# Mutating a helical minibinder against a MazG-like protein

The starting design is a 93-residue minibinder that lies across helices of its target, an NTP pyrophosphohydrolase MazG-like domain-containing protein from Methanopyri. All structures and binding changes here are computational predictions, not measurements.

Target sequence: MRSQILGLKGLLPRKDRAVEVSTGARLVEEAIEVRNAVRSGNREALIEELGDLLIEVEAFLTAHDIDLEEIVERQRTKQRELGQMEG

Starting binder: SEEEELKKKAKKLGKEDLEDIKSGKFKSSGEDIKVAAGVVIVLAFSLDDELFEEAYKLAQESVNEKAENEEIKKLALILLGVAGIVHEENKNQ

The two are predicted to dock like this:
């Protein structure tokens, strides 16, 4: 089954919780659910909550007009620099 | 407020998870990376710079050393980047 995480219909974060989306509170709430799923060993819950977390990531990026590709590139650069410095 | 309660919860849970990761409780391949990334996001909201920096470095090292799947690695990198942005945004409020 294909993931619908970043392929969701481009939902806009203009609901009751738009502030919590833009501050990252929604992200934190879902990250807590991911940790709970990991600790419980419940794989179905883990897959579901990871999906929900990615939905909130997309909503956060949309609320801030952030390009996902730029985030990935910056993190790859940091990883290369850390590997070079650490030896 | 609900935000303040979430910040307190995030700090408590993130600190517990960070200590468990450091002590070796989550040594499953791939799962420790997901846990570390999740802890970083949780701590980004707590405004505790010291805990956030420690969690961030642990997650970076895990991704660099142990990522077995390119999709999981990309996911972890996305989560690390987003956590950094959340942390900076909350510091500037």
């Amino acid at each position: 089954m294909r993931s619908q995480i970043l392929g969701l219909k481009g939902l806009l974060p203009r609901k009751d919780r738009a502030v919590e989306v833009s501050t990252g509170a929604r992200l934190v709430e879902e990250a807590i659910e991911v940790r709970n799923a990991v600790r419980s060993g419940n794989r179905e819950a883990l897959i579901e909550e990871l999906g929900d977390l990615l939905i909130e990531v997309e909503a956060f990026l949309t609320a801030h007009d952030i390009d996902l590709e730029e985030i990935v590139e910056r993190q790859r650069t940091k990883q290369r620099e850390l590997g070079q410095m650490e030896g | 407020s609900e935000e303040e309660e979430l910040k307190k919860k995030a700090k408590k849970l993130g600190k517990e998870d960070l200590e468990d990761i450091k002590s070796g409780k989550f040594k499953s391949s791939g799962e420790d990376i997901k846990v570390a990334a999740g802890v970083v996001i949780v701590l980004a909201f707590s405004l505790d710079d010291e805990l956030f920096e420690e969690a961030y470095k642990l997650a970076q090292e895990s991704v660099n050393e142990k990522a077995e799947n390119e999709e999981i690695k990309k996911l972890a990198l996305i989560l690390l980047g987003v956590a950094g942005i959340v942390h900076e945004e909350n510091k500037n409020q």

Binder helix 1 rests on target Ala25, Val28 and Ile32 and forms salt bridges with target Arg35 and Arg39. Helix 4 covers a hydrophobic surface including target Phe60, Leu68 and Val72, while helix 3 reaches target Gln75. Below, residues are the binder's unless marked as the target's.

## Round 1: Ala10Glu, Lys34Asn, Asn90Leu

Ala10 grazes target Val28, Asn90 grazes target Thr23, and Lys34 has no steady partner. This variant's predicted grip is far looser, so the start remains the baseline. The new side chains gain nothing, and Leu6 loses target Ala25 and Val28. A charge beside that nonpolar patch may be responsible.

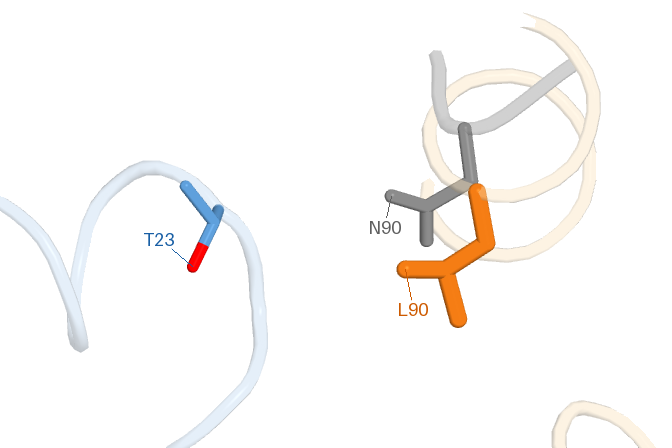
Asn90Leu beside target Thr23, with the old side chain gray, the new one orange and the target blue. The close-ups each come from a single predicted structure, whose polar contacts are dashed; the text goes by what most predictions agree on, which may be fewer bonds.

## Round 2: Glu3Phe, Glu61Lys, Glu89Ile

Of these glutamates, only Glu89 reaches the target, brushing its His64. Computed affinity turns out higher, making this the baseline. Phe3 rests on target Ala25 and Ile89 on target Phe60 and His64, while Lys61 makes only glancing contact. Covering more nonpolar surface probably helps.

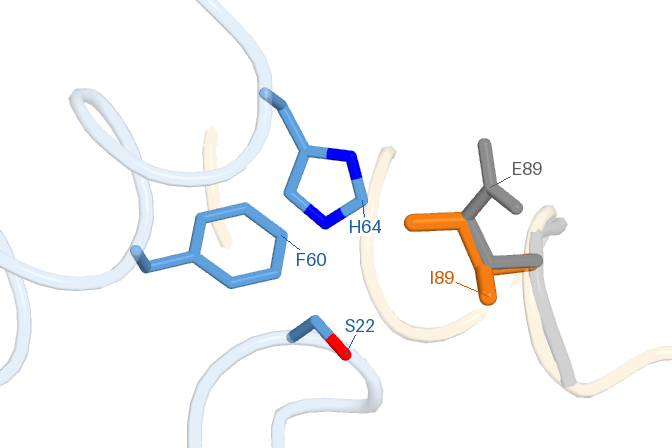
Glu89Ile with target Ser22, Phe60 and His64.

## Round 3: Gln60Tyr, Ile78Phe

Gln60 contacts target Gln79 and Leu82, and Ile78 sits against target Leu68 and Val72. The mutant is predicted to rank below the baseline and is dropped. Tyr60 loses a backbone hydrogen bond. Phe78 reaches toward target Val57 and Leu61, but both it and Lys74 leave target Val72, suggesting that the ring disturbs the helix's seating.

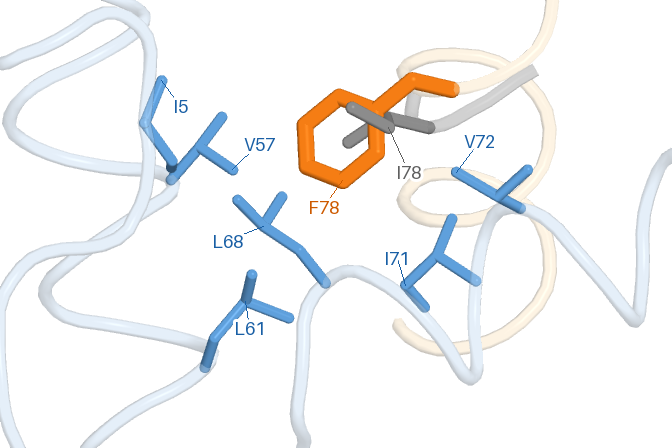
Ile78Phe among target Val57, Leu61, Leu68 and Val72.

## Round 4: Asp20Glu, Lys74Trp, Ile89Gln

Asp20 pairs with target Arg39, Lys74 pairs with target Glu69, and Ile89 covers target Phe60. Modelled engagement is reduced, so the baseline stands. Glu20 keeps its salt bridge, Trp74 cannot form one, and Gln89 trades its packing for a hydrogen bond to target His64. Either loss could matter.

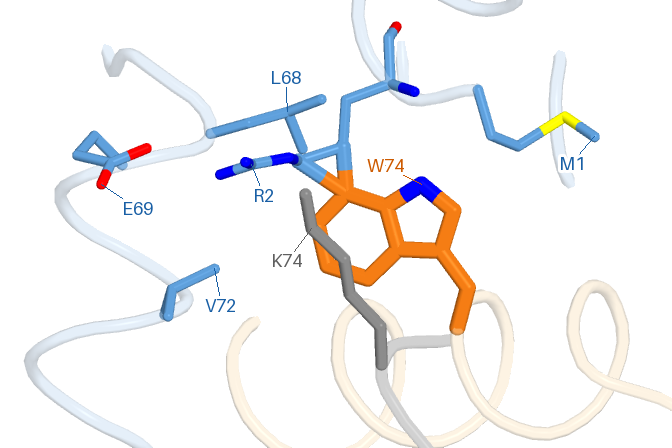
Lys74Trp near target Arg2, Glu69 and Val72.

## Round 5: Gly14Phe, Asn64Glu, Glu71Val

Gly14 and Glu71 lack steady contacts, and Asn64 skims target Gln79 and Gly83. Predicted binding stays about the same, and nothing is kept. Phe14 lies against target Ala31, Ile32 and Arg35, a gain perhaps offset by the loss of Lys74's salt bridge.

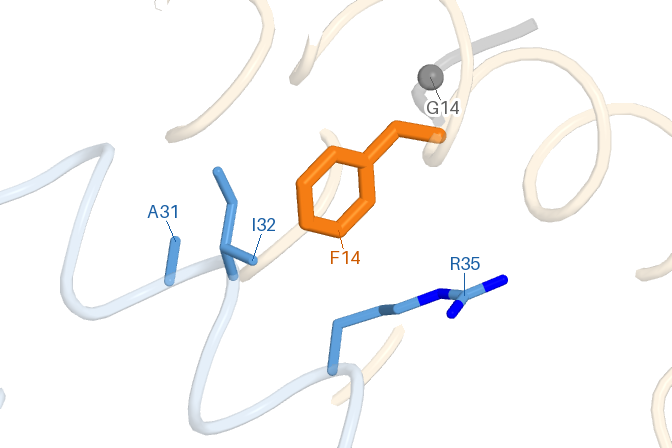
Gly14Phe with target Ala31, Ile32 and Arg35.

## Round 6: Leu13Ile, Glu16Tyr, Val63Ala

Leu13 touches target Ile32 and Arg35, Glu16 pairs with that arginine, and Val63 grazes target Gln79. The modelled grip is hardly tighter or looser, so the baseline holds. Ile13 keeps the same partners, Ala63 has none, and Tyr16 leans on target Arg39, possibly compensating for the lost ion pair.

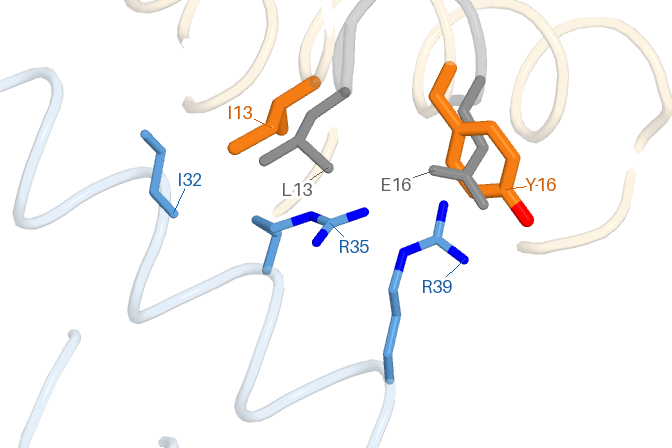
Leu13Ile and Glu16Tyr with target Ile32, Arg35 and Arg39.

## Round 7: Phe3Tyr, Gly81His

Phe3 rests on target Ala25, and Gly81 just reaches target Ile71 and Gln75. Predicted affinity comes out lower, and the pair is discarded. Tyr3 keeps its contact, and His81 adds packing and a hydrogen bond to target Gln75, but Leu77 loses target Arg76. The contacts do not clearly explain the decline.

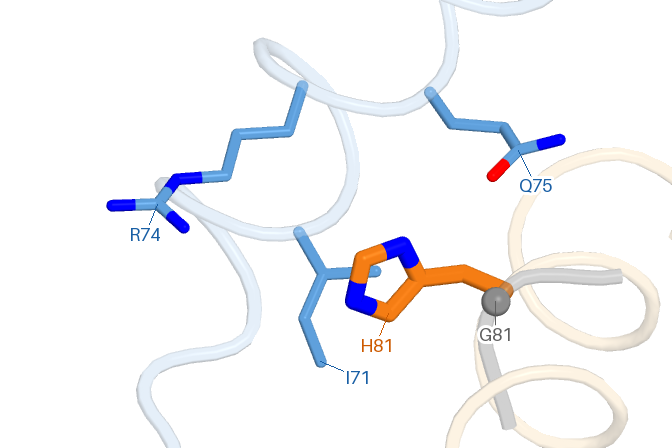
Gly81His beside target Ile71, Arg74 and Gln75.

## Round 8: Leu43Lys, Leu77Ile

Leu43, on helix 2, nestles against target Leu27 and Ala31, while Leu77 spans target Gln75, Arg76 and Gln79. The variant's expected binding ranks far below the baseline, which stays. Lys43 has no steady contact, and Ile77 retains only target Gln75. Lysine probably suits this hydrophobic spot poorly, though both mutations remove packing.

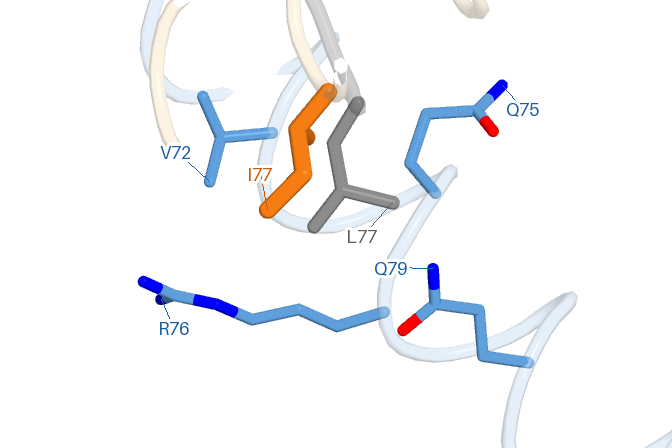
Leu77Ile with target Gln75, Arg76 and Gln79.

## Round 9: Phe45Ala, Tyr56Glu

Phe45 has no lasting target contact, and Tyr56 hydrogen-bonds to target Gln75. Computed engagement improves, and both mutations join the baseline. Glu56 forms a salt bridge with target Lys78, and Gln60 gains hydrogen bonds to target Gln75 and Gln79. This polar network is a plausible cause, although Ala45 could act indirectly.

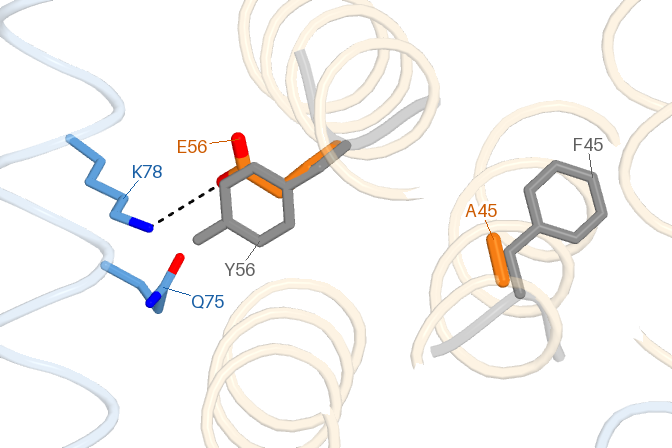
Tyr56Glu and Phe45Ala, with target Gln75 and Lys78.

## Round 10: Leu43Ile, Lys61Val, Val82Phe

Leu43 contacts target Leu27 and Ala31, Lys61 brushes target Leu82, and Val82 meets target Phe60. Predicted binding goes down sharply, so none is kept. Phe82 reaches more hydrophobic residues, but Ile43 hardly engages, and Val40 and Leu47 lose packing. The bulky ring or isoleucine's branching may displace helix 2.

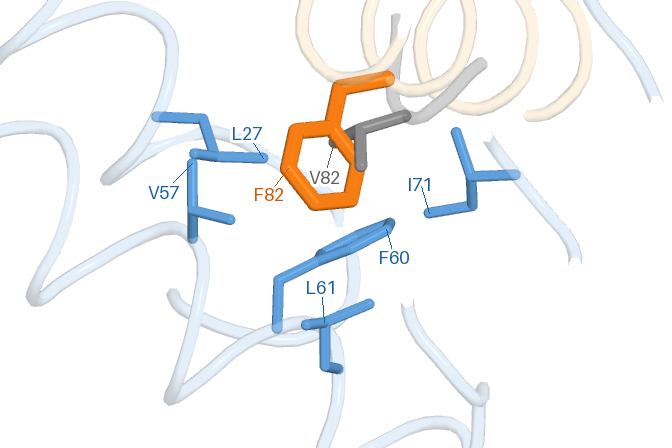
Val82Phe among target Leu27, Val57, Phe60, Leu61 and Ile71.

## Round 11: Ala44Tyr, Gly81Ser, Val86Phe

Ala44 skims target Val28 and Ala31, Gly81 skims target Ile71 and Gln75, and Val86 sits on target Gly24 and Phe60. The computed grip is much looser, and the baseline stays. All three larger residues add contacts, yet Leu43 loses target Leu27 and Gln60 loses a backbone hydrogen bond. The interface may be overfilled.

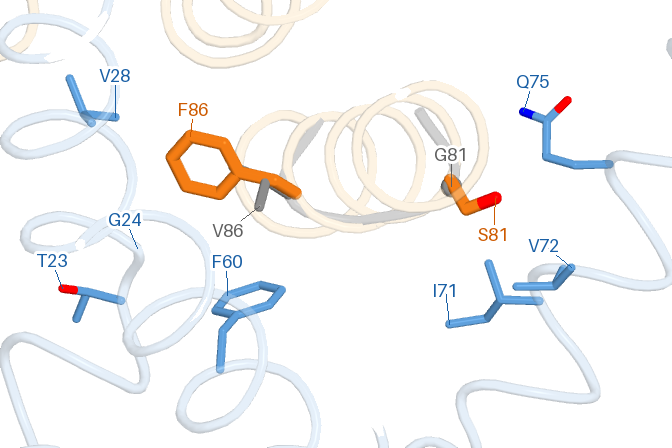
Val86Phe and Gly81Ser with target Gly24, Val28, Phe60 and Ile71.

## Round 12: Phe26Tyr, Ile78Ala

Phe26, in a loop, covers target Val38 and Arg39, and Ile78 covers target Leu68 and Val72. Modelled affinity turns out lower, so both mutations are dropped. Tyr26 keeps only target Val38, Ala78 scarcely reaches its neighbors, and Val39 takes over Val40's contacts. Thinner packing is the likely cost.

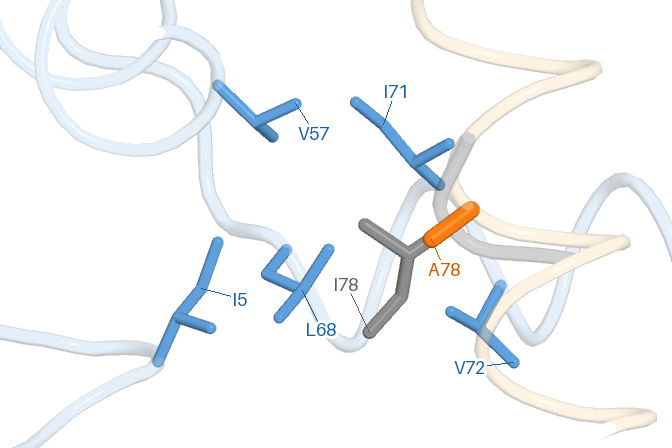
Ile78Ala with target Leu68, Ile71 and Val72.

## Round 13: Phe26Ile, Leu79Phe

Phe26 again starts on target Val38 and Arg39, while Leu79 touches target Leu53. The mutant is predicted to rank alongside the baseline and is not adopted. Phe79 adds target Leu54 and Val57, while Ile26 gives up target Val38 and Gln60 loses its bonds to target Gln79. These changes may cancel.

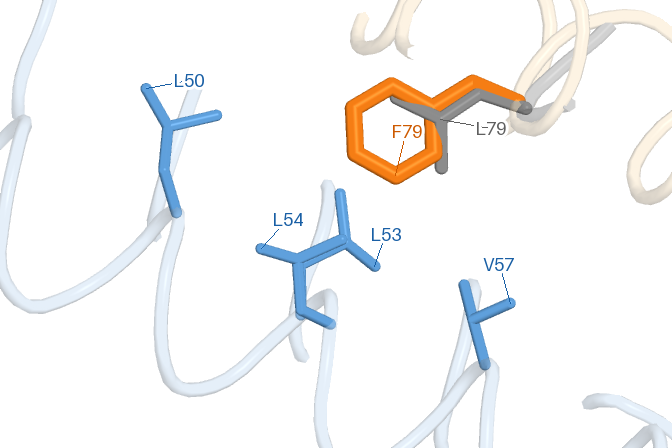
Leu79Phe with target Leu53, Leu54 and Val57.

## Round 14: Leu43Asn, Gly81Thr

Leu43 lies against target Leu27 and Ala31, with Gly81 close to target Ile71 and Gln75. Predicted engagement is greatly reduced, and the baseline holds. Asn43 makes only faint contact, Thr81 presses on target Ile71, and Gln60's hydrogen bonds vanish. Lost hydrophobic contact and crowding could both contribute.

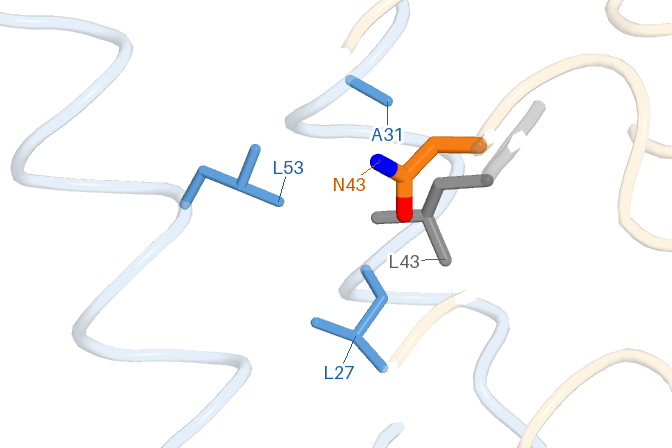
Leu43Asn with target Leu27, Ala31 and Leu53.

## Round 15: Phe26Gln, Ser46Glu, Val63Leu

Phe26 covers target Val38 and Arg39, Ser46 grazes target Val28, and Val63 grazes target Gln79. Computed binding falls steeply, and the set is discarded. All three replacements touch only lightly, while Leu43 loses target Leu27 and Leu47 loses target Val28. Removing the ring or placing a charge by that valine may explain it.

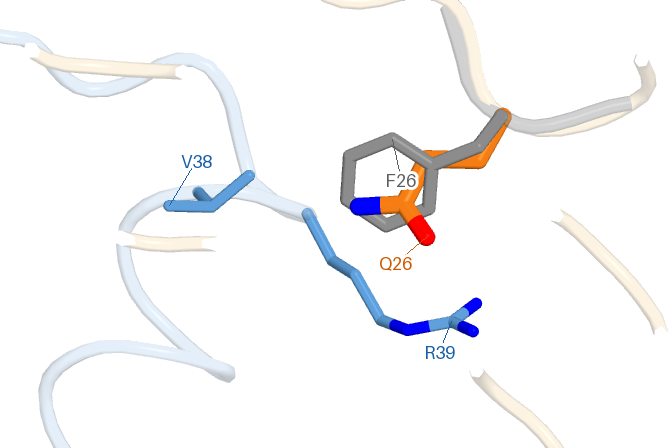
Phe26Gln beside target Val38 and Arg39.

## Round 16: Gly14Ala, Ala44Ile, Asn64Lys

Gly14 has no steady partner, Ala44 brushes target Val28 and Ala31, and Asn64 contacts target Gln79. The predicted grip is tighter, and all three are carried forward. Ile44 settles against target Ala31, Ile32 and Arg35, Ala14 remains unengaged, and Lys64 keeps a backbone hydrogen bond. The added packing probably helps. Tyr44 reached the same residues in round 11, so its size or its companion mutations may have hurt there.

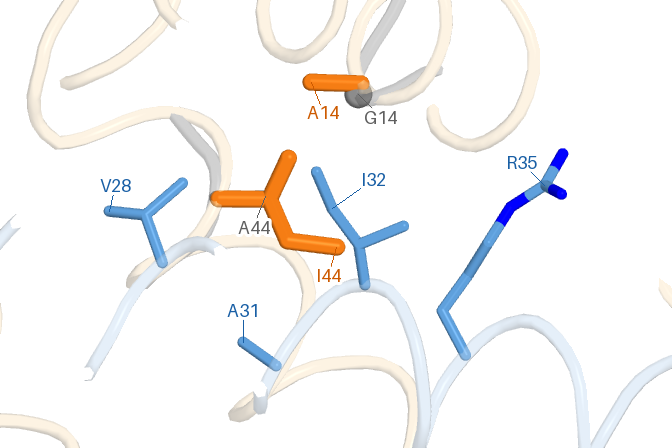
Ala44Ile and Gly14Ala with target Val28, Ala31, Ile32 and Arg35.

## The final design and what the target wants

The best design combines Glu3Phe, Gly14Ala, Ala44Ile, Phe45Ala, Tyr56Glu, Glu61Lys, Asn64Lys and Glu89Ile. It is predicted to bind far better than the start, with a confidently modelled interface.

Final binder: SEFEELKKKAKKLAKEDLEDIKSGKFKSSGEDIKVAAGVVIVLIASLDDELFEEAEKLAQKSVKEKAENEEIKKLALILLGVAGIVHEINKNQ

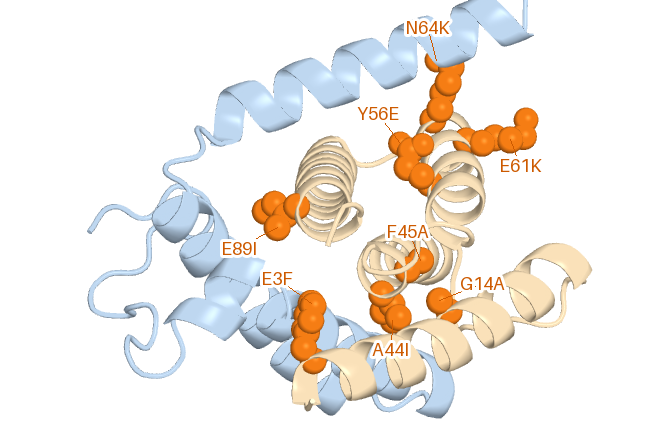
The final complex, with the target pale blue, the binder pale orange and mutated side chains as orange spheres.

Because mutations always came in groups, preferences at single positions are inferences. The predictions favor medium-sized aliphatic residues in the center: Leu43 and Ile44 around target Ala31, Ile78 on target Leu68 and Val72, and Val82, Val86 and Ile89 around target Phe60. Phe3, Phe26 and Leu77 extend that packing.

Around it, they favor complementary polar groups: acidic residues at 16, 17 and 20 facing target Arg35 and Arg39, Glu56 facing target Lys78, Lys74 facing target Glu69, and Gln60 bonding to target Gln75 and Gln79.

They argue against replacing Leu43, enlarging Gly81, resizing Ile78, putting rings at 82 or 86, or adding acidic residues beside target Val28. Extra contacts tend not to improve predicted binding when they cost existing packing or hydrogen bonds.